Side-chain replacements in a minibinder against a Chloroflexota monooxygenase

The target is a monooxygenase from Chloroflexota, or possibly one domain of it.

Target sequence: MIAALVLFGNGDGMPQSDAVSRFETTAPNYRGRAGLHAKAYIYAEDGADLGGFYLWESREAAEAVYTDEWKAKAATLYGTPPDIRYFDVPVFIDNLSPTKEAR

Starting binder sequence: GPNPPLSPAERRYIRNQIDNIIRQIRTLRAMLEEAESGEGEEEDEAEREQDIRWIRNIIRFLQKRLRELIAKLLGQ

This is the structural model for those sequences.
């Protein structure tokens, strides 16, 4: 499992409500997506950044999505290119799943 | 009816957003044409159709936002 933090700078001061409307245009791409365990759309408390936090099955699954073409579309949508940081997830605790068998 | 006046800074911000949205739509239309032609790097028909739907959704959102911002300026 690997985590990806994808951040777009918010230099134009896009309010959270506008960011949410833009996030919603992308949400169908991630519902039921193979290799994606979870995604949280995020907006920084100080408004300086927005984007997504992803839990991927593998680096390969993440890279199949974060193509140059995807980066260009995302940069057009948010007005600035994404910054993508990867984190290995050697320990994972999931308090949202109702059973151990659901993992 | 009475219009709340926009400050010069607010009008400049709205004009800049209009310009940004126009550029964004042009870029997205070029991406849409490429995706519809099959000349992109997408190898899976399902992935290509998902990309097309996403680009169209963004364009539809931006066109609506553009109309709202233009209407806000014309109400001045």

All structures and binding outcomes here come from computation, and none is measured.

Mutant 1. Is the binder with M31L, Q50Y and F61Y a gain, a loss or neutral for binding? Result: A predicted loss. In the starting binder, M31 on helix 1 rests against target A72 and K73. On helix 2, Q50 meets target N29, and F61 covers target S21, R22 and T25. The mutant has no reliable placement on the target, and we cannot tell which replacement is responsible. The starting design remains the running best.

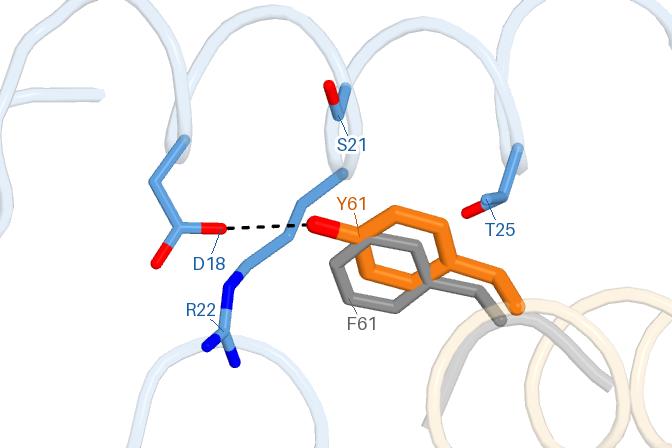
F61Y beside target D18, S21, R22 and T25, with the old side chain gray, the new one orange and the target's residues blue. Here and below, any dashes link polar atoms that lie close in one sampled model; the text follows the consensus of the predictions, so the two can differ.

Mutant 2. Should we expect D51L and W54E to leave binding intact, or change it? Result: Change it, for the worse, the prediction says. On helix 2, D51 forms a salt bridge with target K73, though it also sits near the like charge of target E69. W54 lies against target T26, N29, W70 and K73. Removing a charge pair and a broad aromatic surface together may cost too much, and no dependable complex emerges.

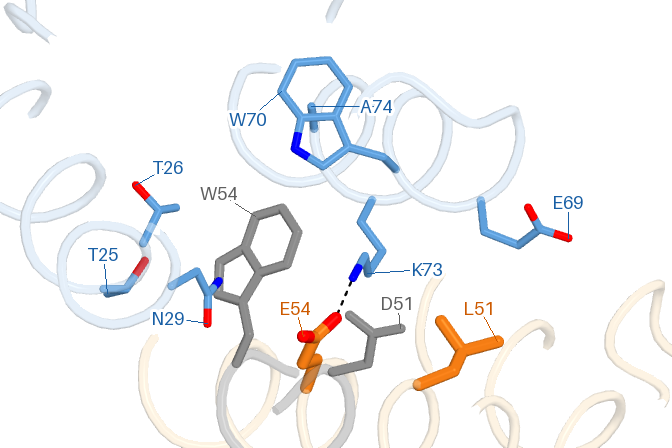
W54E and D51L with target T26, N29, E69, W70 and K73.

Mutant 3. How do Q50S and D51F alter the interaction with the target? Result: The modelled interaction is diminished, and the binder's position becomes uncertain. Serine shortens the side chain that reaches target N29, and phenylalanine cannot pair with the charge of target K73. Both mutants with a hydrophobic residue at 51 fare worse, although neither tests it alone.

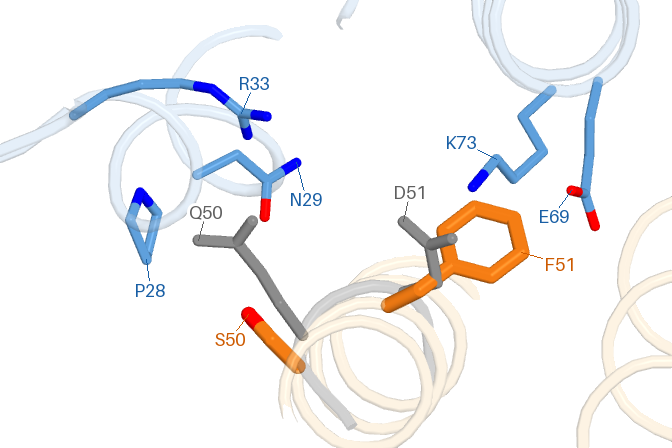
Q50S and D51F, laid onto the earlier design's pose, near target N29, E69 and K73.

Mutant 4. Does the binder with Q50E and W54E gain or lose affinity compared with the running best? Result: It gains predicted affinity. E50 still meets target N29. E54 gives up tryptophan's contact with target W70, but stays against T26, N29 and K73 and adds a salt bridge to that lysine. W54E also appears in mutant 2, so the accompanying replacement matters: acidic side chains at both 51 and 54 may suit this site. Q50E and W54E are carried forward.

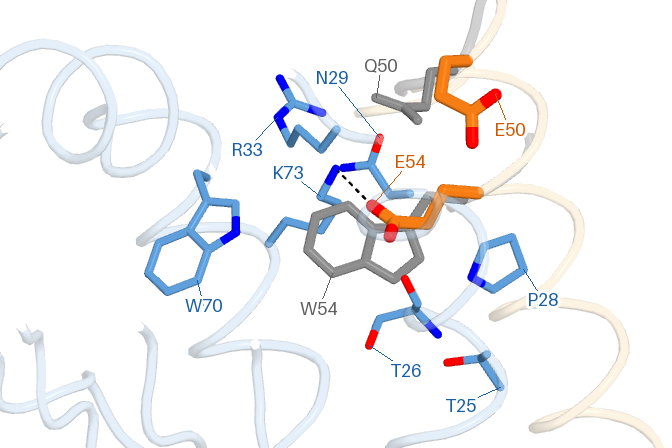
W54E and Q50E with target T26, N29, W70 and K73.

Mutant 5. What happens to binding when the binder carries Y13H, E41N and L62E? Result: Predicted binding deteriorates sharply, with no trustworthy pose. In the running best, Y13 on helix 1 leans on target D12, M14 and P15, loop residue E41 has no regular partner, and L62 on helix 2 grazes target R22. A smaller ring at 13 could lose packing, and a charge at 62 could unsettle the binder's own helices, but these effects are not separated.

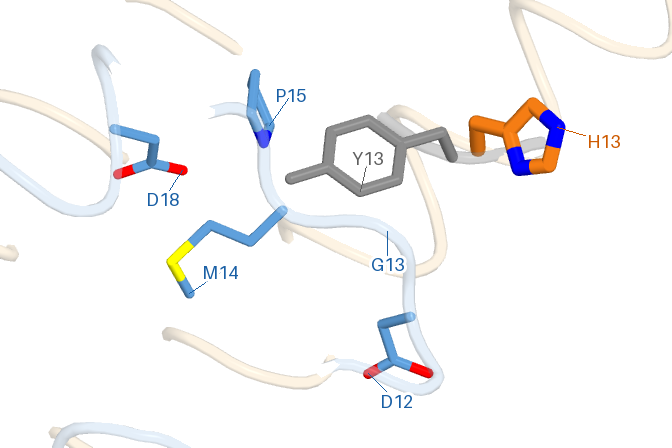
Y13H, laid onto the earlier design's pose, near target D12, M14 and P15.

Mutant 6. Weaker or stronger: the binder with Q24F and F61M? Result: Weaker, as modelled. Q24 on helix 1 hydrogen-bonds to target R22 and the backbone of target T76, which a phenylalanine side chain cannot do. The mutant docks differently: F24 lies against target K71, A72 and P81, while M61 meets target G79, away from the patch that F61 covers. The original pair probably helps set the binder's orientation.

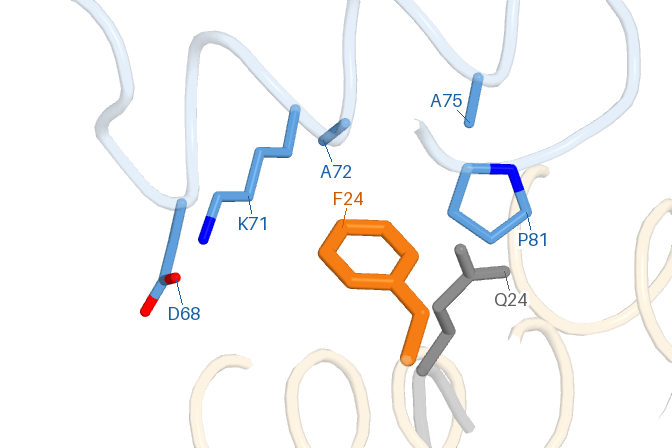
Q24F, with the old binder laid onto the new pose, near target K71, A72 and P81.

Mutant 7. Do L28N and I55V amount to a gain, a loss or neither? Result: A large predicted loss, and the model cannot settle on a complex. L28 on helix 1 presses against target T76, and I55 on helix 2 against target K73. One replacement adds polarity and the other removes a carbon, so together they probably thin the hydrophobic contact with this target helix.

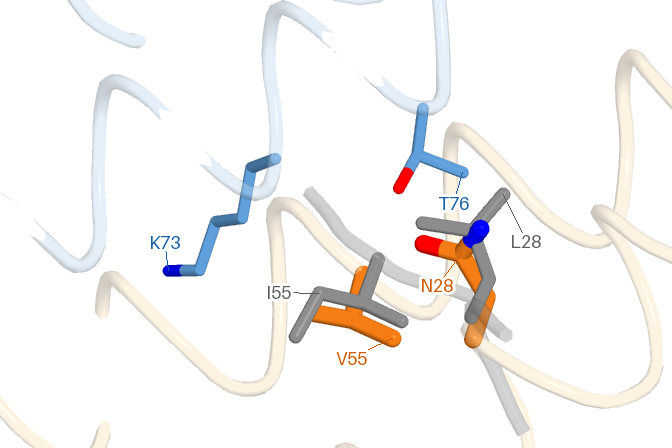
L28N and I55V with target K73 and T76.

Mutant 8. Will N16R and N20K leave binding intact, or change it? Result: Change it, for the better, according to the model. On helix 1, N20 hydrogen-bonds to D12 in a target loop, and the longer, positive K20 turns that contact into a salt bridge. Position 16 has no steady partner before or after. The new charge pair is the likelier explanation, though it is not tested alone, and both replacements join the running best.

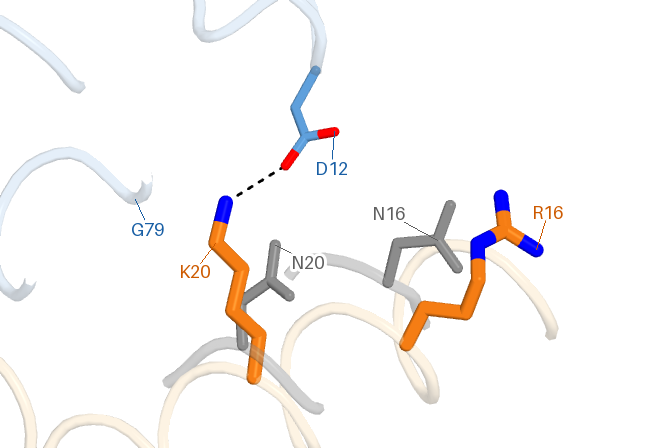
N20K and N16R with target D12 and G79.

Mutant 9. What do E34K and I58D do to the interaction? Result: The computed interaction is greatly diminished, leaving no credible pose. E34 on helix 1 has no lasting target contact, whereas I58 on helix 2 sits against target L77. An aspartate beside a leucine is likely to be costly, because its charge gives up water without finding a partner.

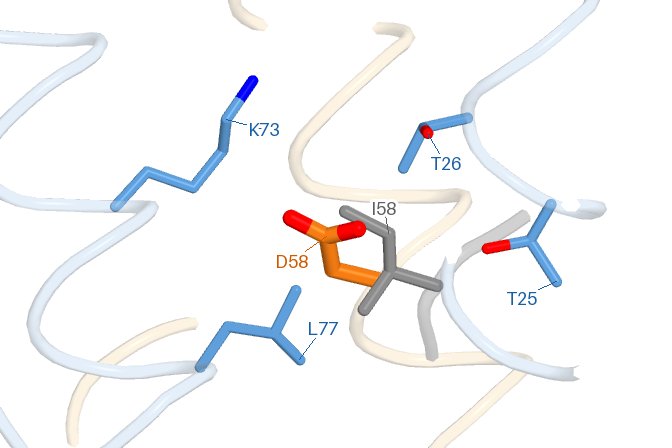
I58D with target T25, T26, K73 and L77.

Mutant 10. Is affinity gained or lost with P2L and R65Y? Result: Much predicted affinity is lost, and the docking is unreliable. Neither P2, in the binder's opening loop, nor R65, on helix 2, holds a steady target contact in the running best. The contacts do not explain this result.

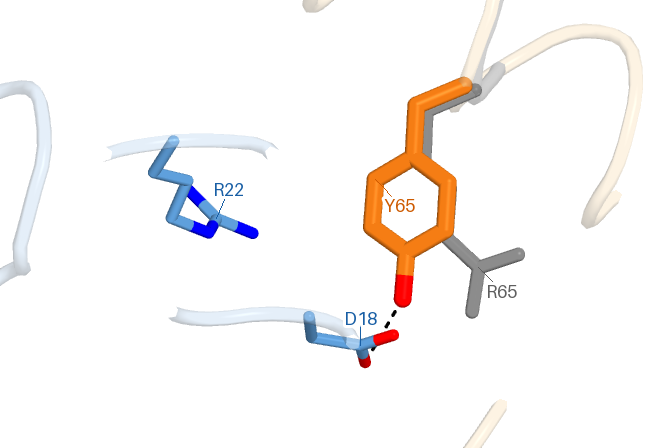
R65Y with target D18 and R22.

Mutant 11. What becomes of binding with I58D and G75A? Result: It is expected to deteriorate greatly, again without a dependable placement. G75, at the end of helix 2, makes no regular contact with the target. The feature shared with mutant 9 is aspartate replacing the isoleucine next to target L77, which strengthens the suspicion against that charge.

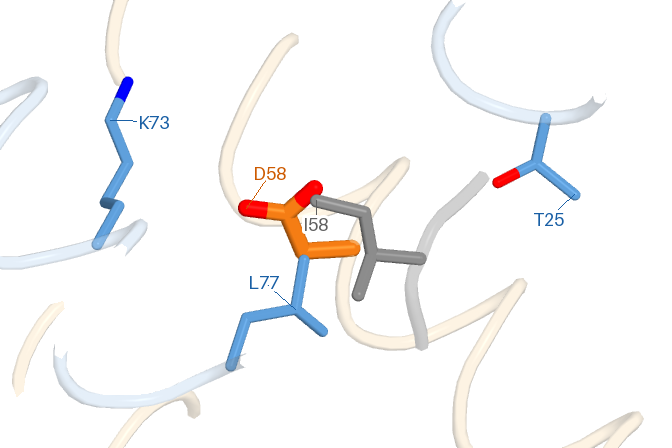
I58D with target T25, K73 and L77.

Mutant 12. Weaker or stronger: the binder with E34K alone? Result: Stronger, by prediction. Reversing the charge gives this previously unengaged position a salt bridge with target E69. The binder's loop also engages, with E41 making a backbone hydrogen bond to target E69 despite the like charges of target D68 and E69. Since mutant 9 differs only by I58D, its loss can now be traced to the aspartate. E34K is carried forward.

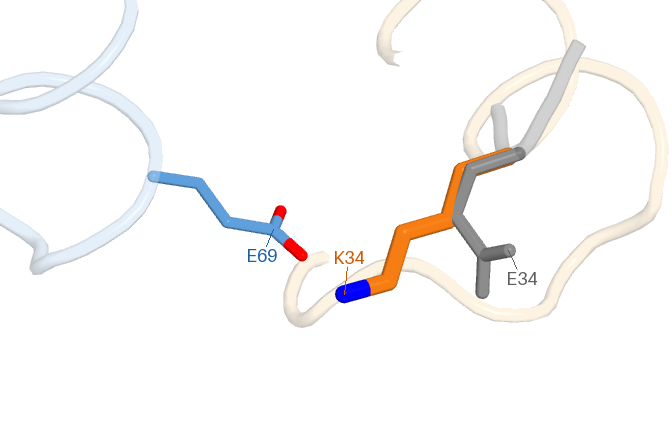
E34K with target E69.

Mutant 13. Gain, loss or neutral: L28Y, K34P and E42L? Result: A large computed loss. Y28 reaches further than leucine, touching target K73, T76 and L77 and hydrogen-bonding to the backbone of K73 and L77. But P34 forfeits the salt bridge to target E69, and the loop loses its contacts with that residue at 41 and 42. Proline lacks a backbone NH and may distort helix 1, outweighing anything the tyrosine adds.

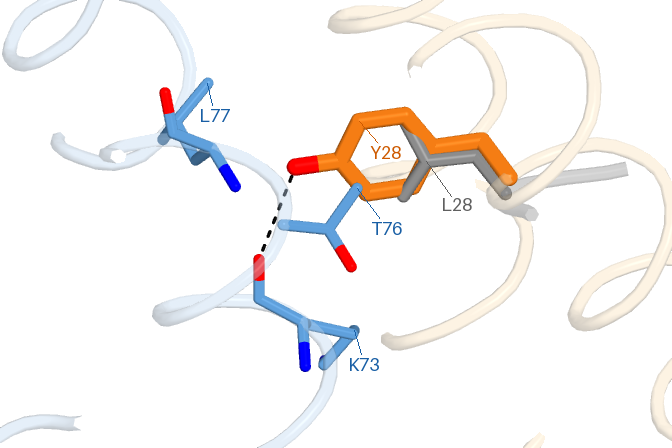
L28Y with target K73, T76 and L77.

Mutant 14. Should we expect binding to stay the same with E43L and I58D? Result: No, it is predicted to change greatly for the worse, and no convincing complex forms. E43 in the loop has no steady partner, while I58 now lies against both target K73 and L77. Even a nearby lysine apparently cannot compensate for placing aspartate in this hydrophobic contact.

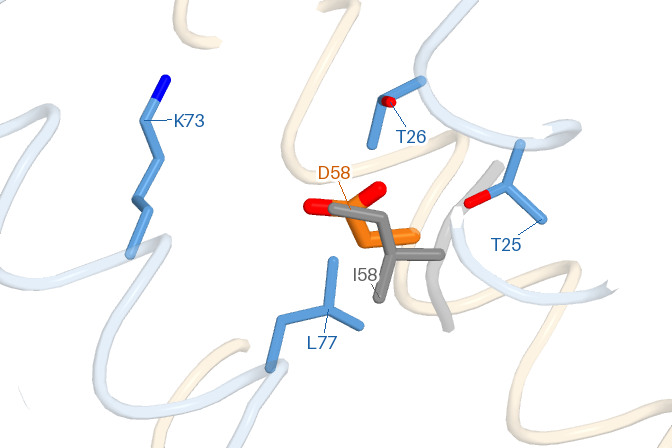
I58D with target T25, T26, K73 and L77.

Mutant 15. How do E47Q and E54Q alter the interaction? Result: It is greatly diminished in the model, which cannot place the binder with confidence. On helix 2, E47 forms a salt bridge with target R33. E54 forms one with target K73, hydrogen-bonds to target N29 and touches target T26. Glutamine keeps the shape of each but removes the charge, so losing one or both bridges is the likely cause.

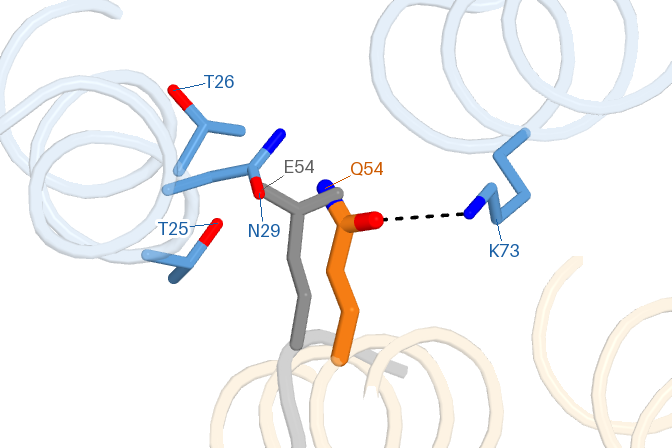
E54Q with target T25, T26, N29 and K73.

Mutant 16. Does the binder gain or lose affinity with E41K, E47Q and D51I? Result: It loses a great deal of predicted affinity. Lysine might seem suited to acidic target D68 and E69, yet K41 finds no steady partner, whereas E41 hydrogen-bonds to target T67 and E69. Q47 leaves target R33 and only brushes target A64 and T67. I51 trades the salt bridge with target K73 for packing against E69, and binder K34 loses its bridge too. The polar network seems to unravel in several places.

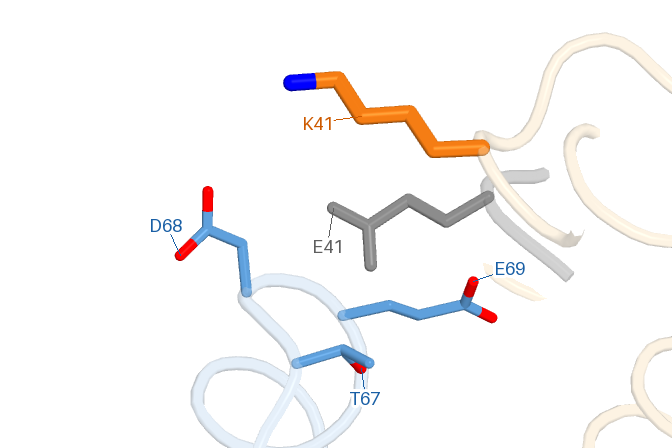
E41K with target T67, D68 and E69.

Mutant 17. What happens to binding with R65Y alone? Result: Modelled binding deteriorates. R65 skims target D18, and tyrosine makes only glancing contact with target D18 and R22. Elsewhere, binder E54 gains packing against target K73, but binder D51 comes near the like charge of target E69 and the bridge from binder K34 to E69 disappears. A small shift of the binder may cost more than the ring contributes.

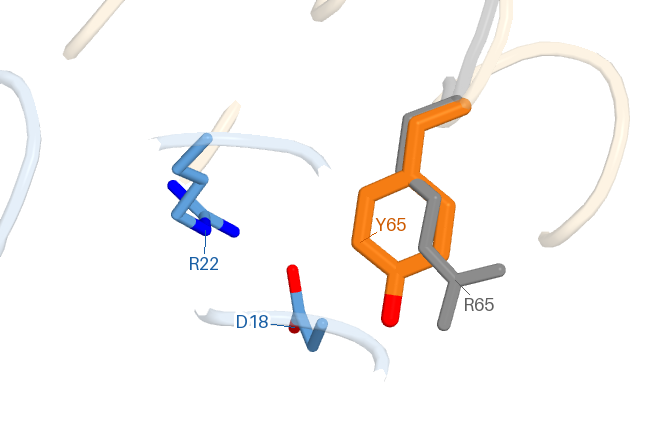
R65Y with target D18 and R22.

Mutant 18. Weaker or stronger: the binder with E47Q, I58A and R65Y? Result: Stronger, in the prediction. Q47 exchanges its salt bridge for hydrogen bonds to target N29 and R33. A58 only lightly touches target T25 and L77, and Y65 now settles against target D18. Binder D51 switches from target K73 to a hydrogen bond with N29, and binder Q24 gains one with target R22. Compared with mutant 17, adding E47Q and I58A reverses the outcome, perhaps because the small, uncharged alanine lets helix 2 seat differently. All three replacements are carried forward.

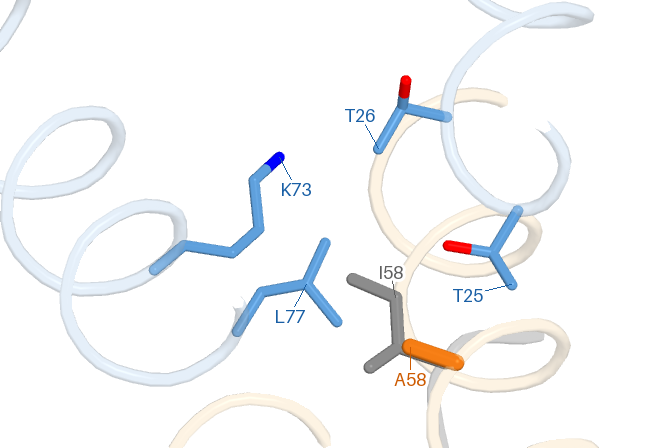
I58A with target T25, T26, K73 and L77.

Mutant 19. Are Q17M, G40Y and E43L together a gain, a loss or neutral? Result: A large predicted loss. M17 on helix 1 makes a new but faint contact with target R22, and L43 remains unengaged. In the loop, Y40 presses against target E69, which glycine only grazes. Binder E50 and D51 gain salt bridges to target R33 and K73, but K34 loses its bridge to E69 and E41 its backbone hydrogen bond. The bulky ring may displace these partners.

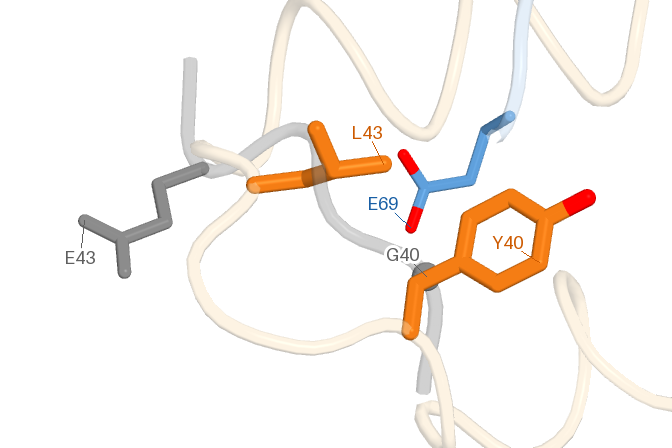
G40Y and E43L with target E69.

The best design overall is mutant 18, which carries N16R, N20K, E34K, E47Q, Q50E, W54E, I58A and R65Y. It has a confidently modelled interface and is predicted to bind far better than the start.

Final binder sequence: GPNPPLSPAERRYIRRQIDKIIRQIRTLRAMLEKAESGEGEEEDEAQREEDIREIRNAIRFLQKYLRELIAKLLGQ

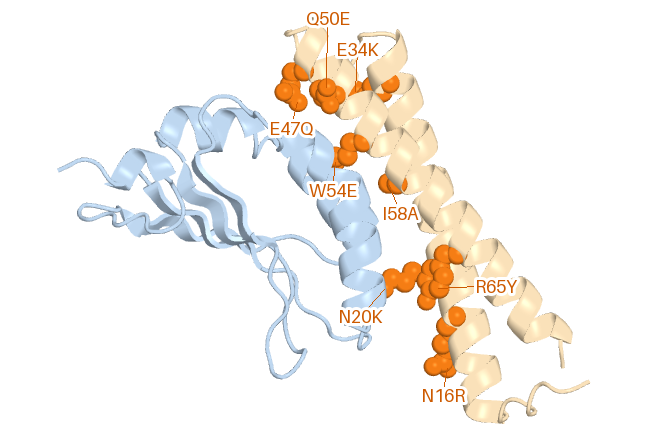
The whole final complex, with the target pale blue, the binder pale orange and the side chains that differ from the start as orange spheres.

What does this target want from a binder? The predictions favor hydrophobic contact framed by matched charges. Binder T27, L28, M31 and I55 cover target A72, K73 and T76, while F61 covers target S21, R22 and T25, and Q24 supplies hydrogen bonds. Lysines at 20 and 34 pair with target D12 and E69, and glutamate at 54 with target K73. Polar side chains at 47 and 51 engage target N29. Alanine at 58 and tyrosine at 65 are favored in combination with Q47, although the tyrosine alone is a loss.

The predictions most clearly disfavor aspartate at 58. Hydrophobic residues at 51 also appear only in poorer mutants, though never alone. Finally, the models favor leaving K34 and the loop around E41 undisturbed, since every mutant seen to lose the bridge to target E69 fares worse, whatever new contacts it makes.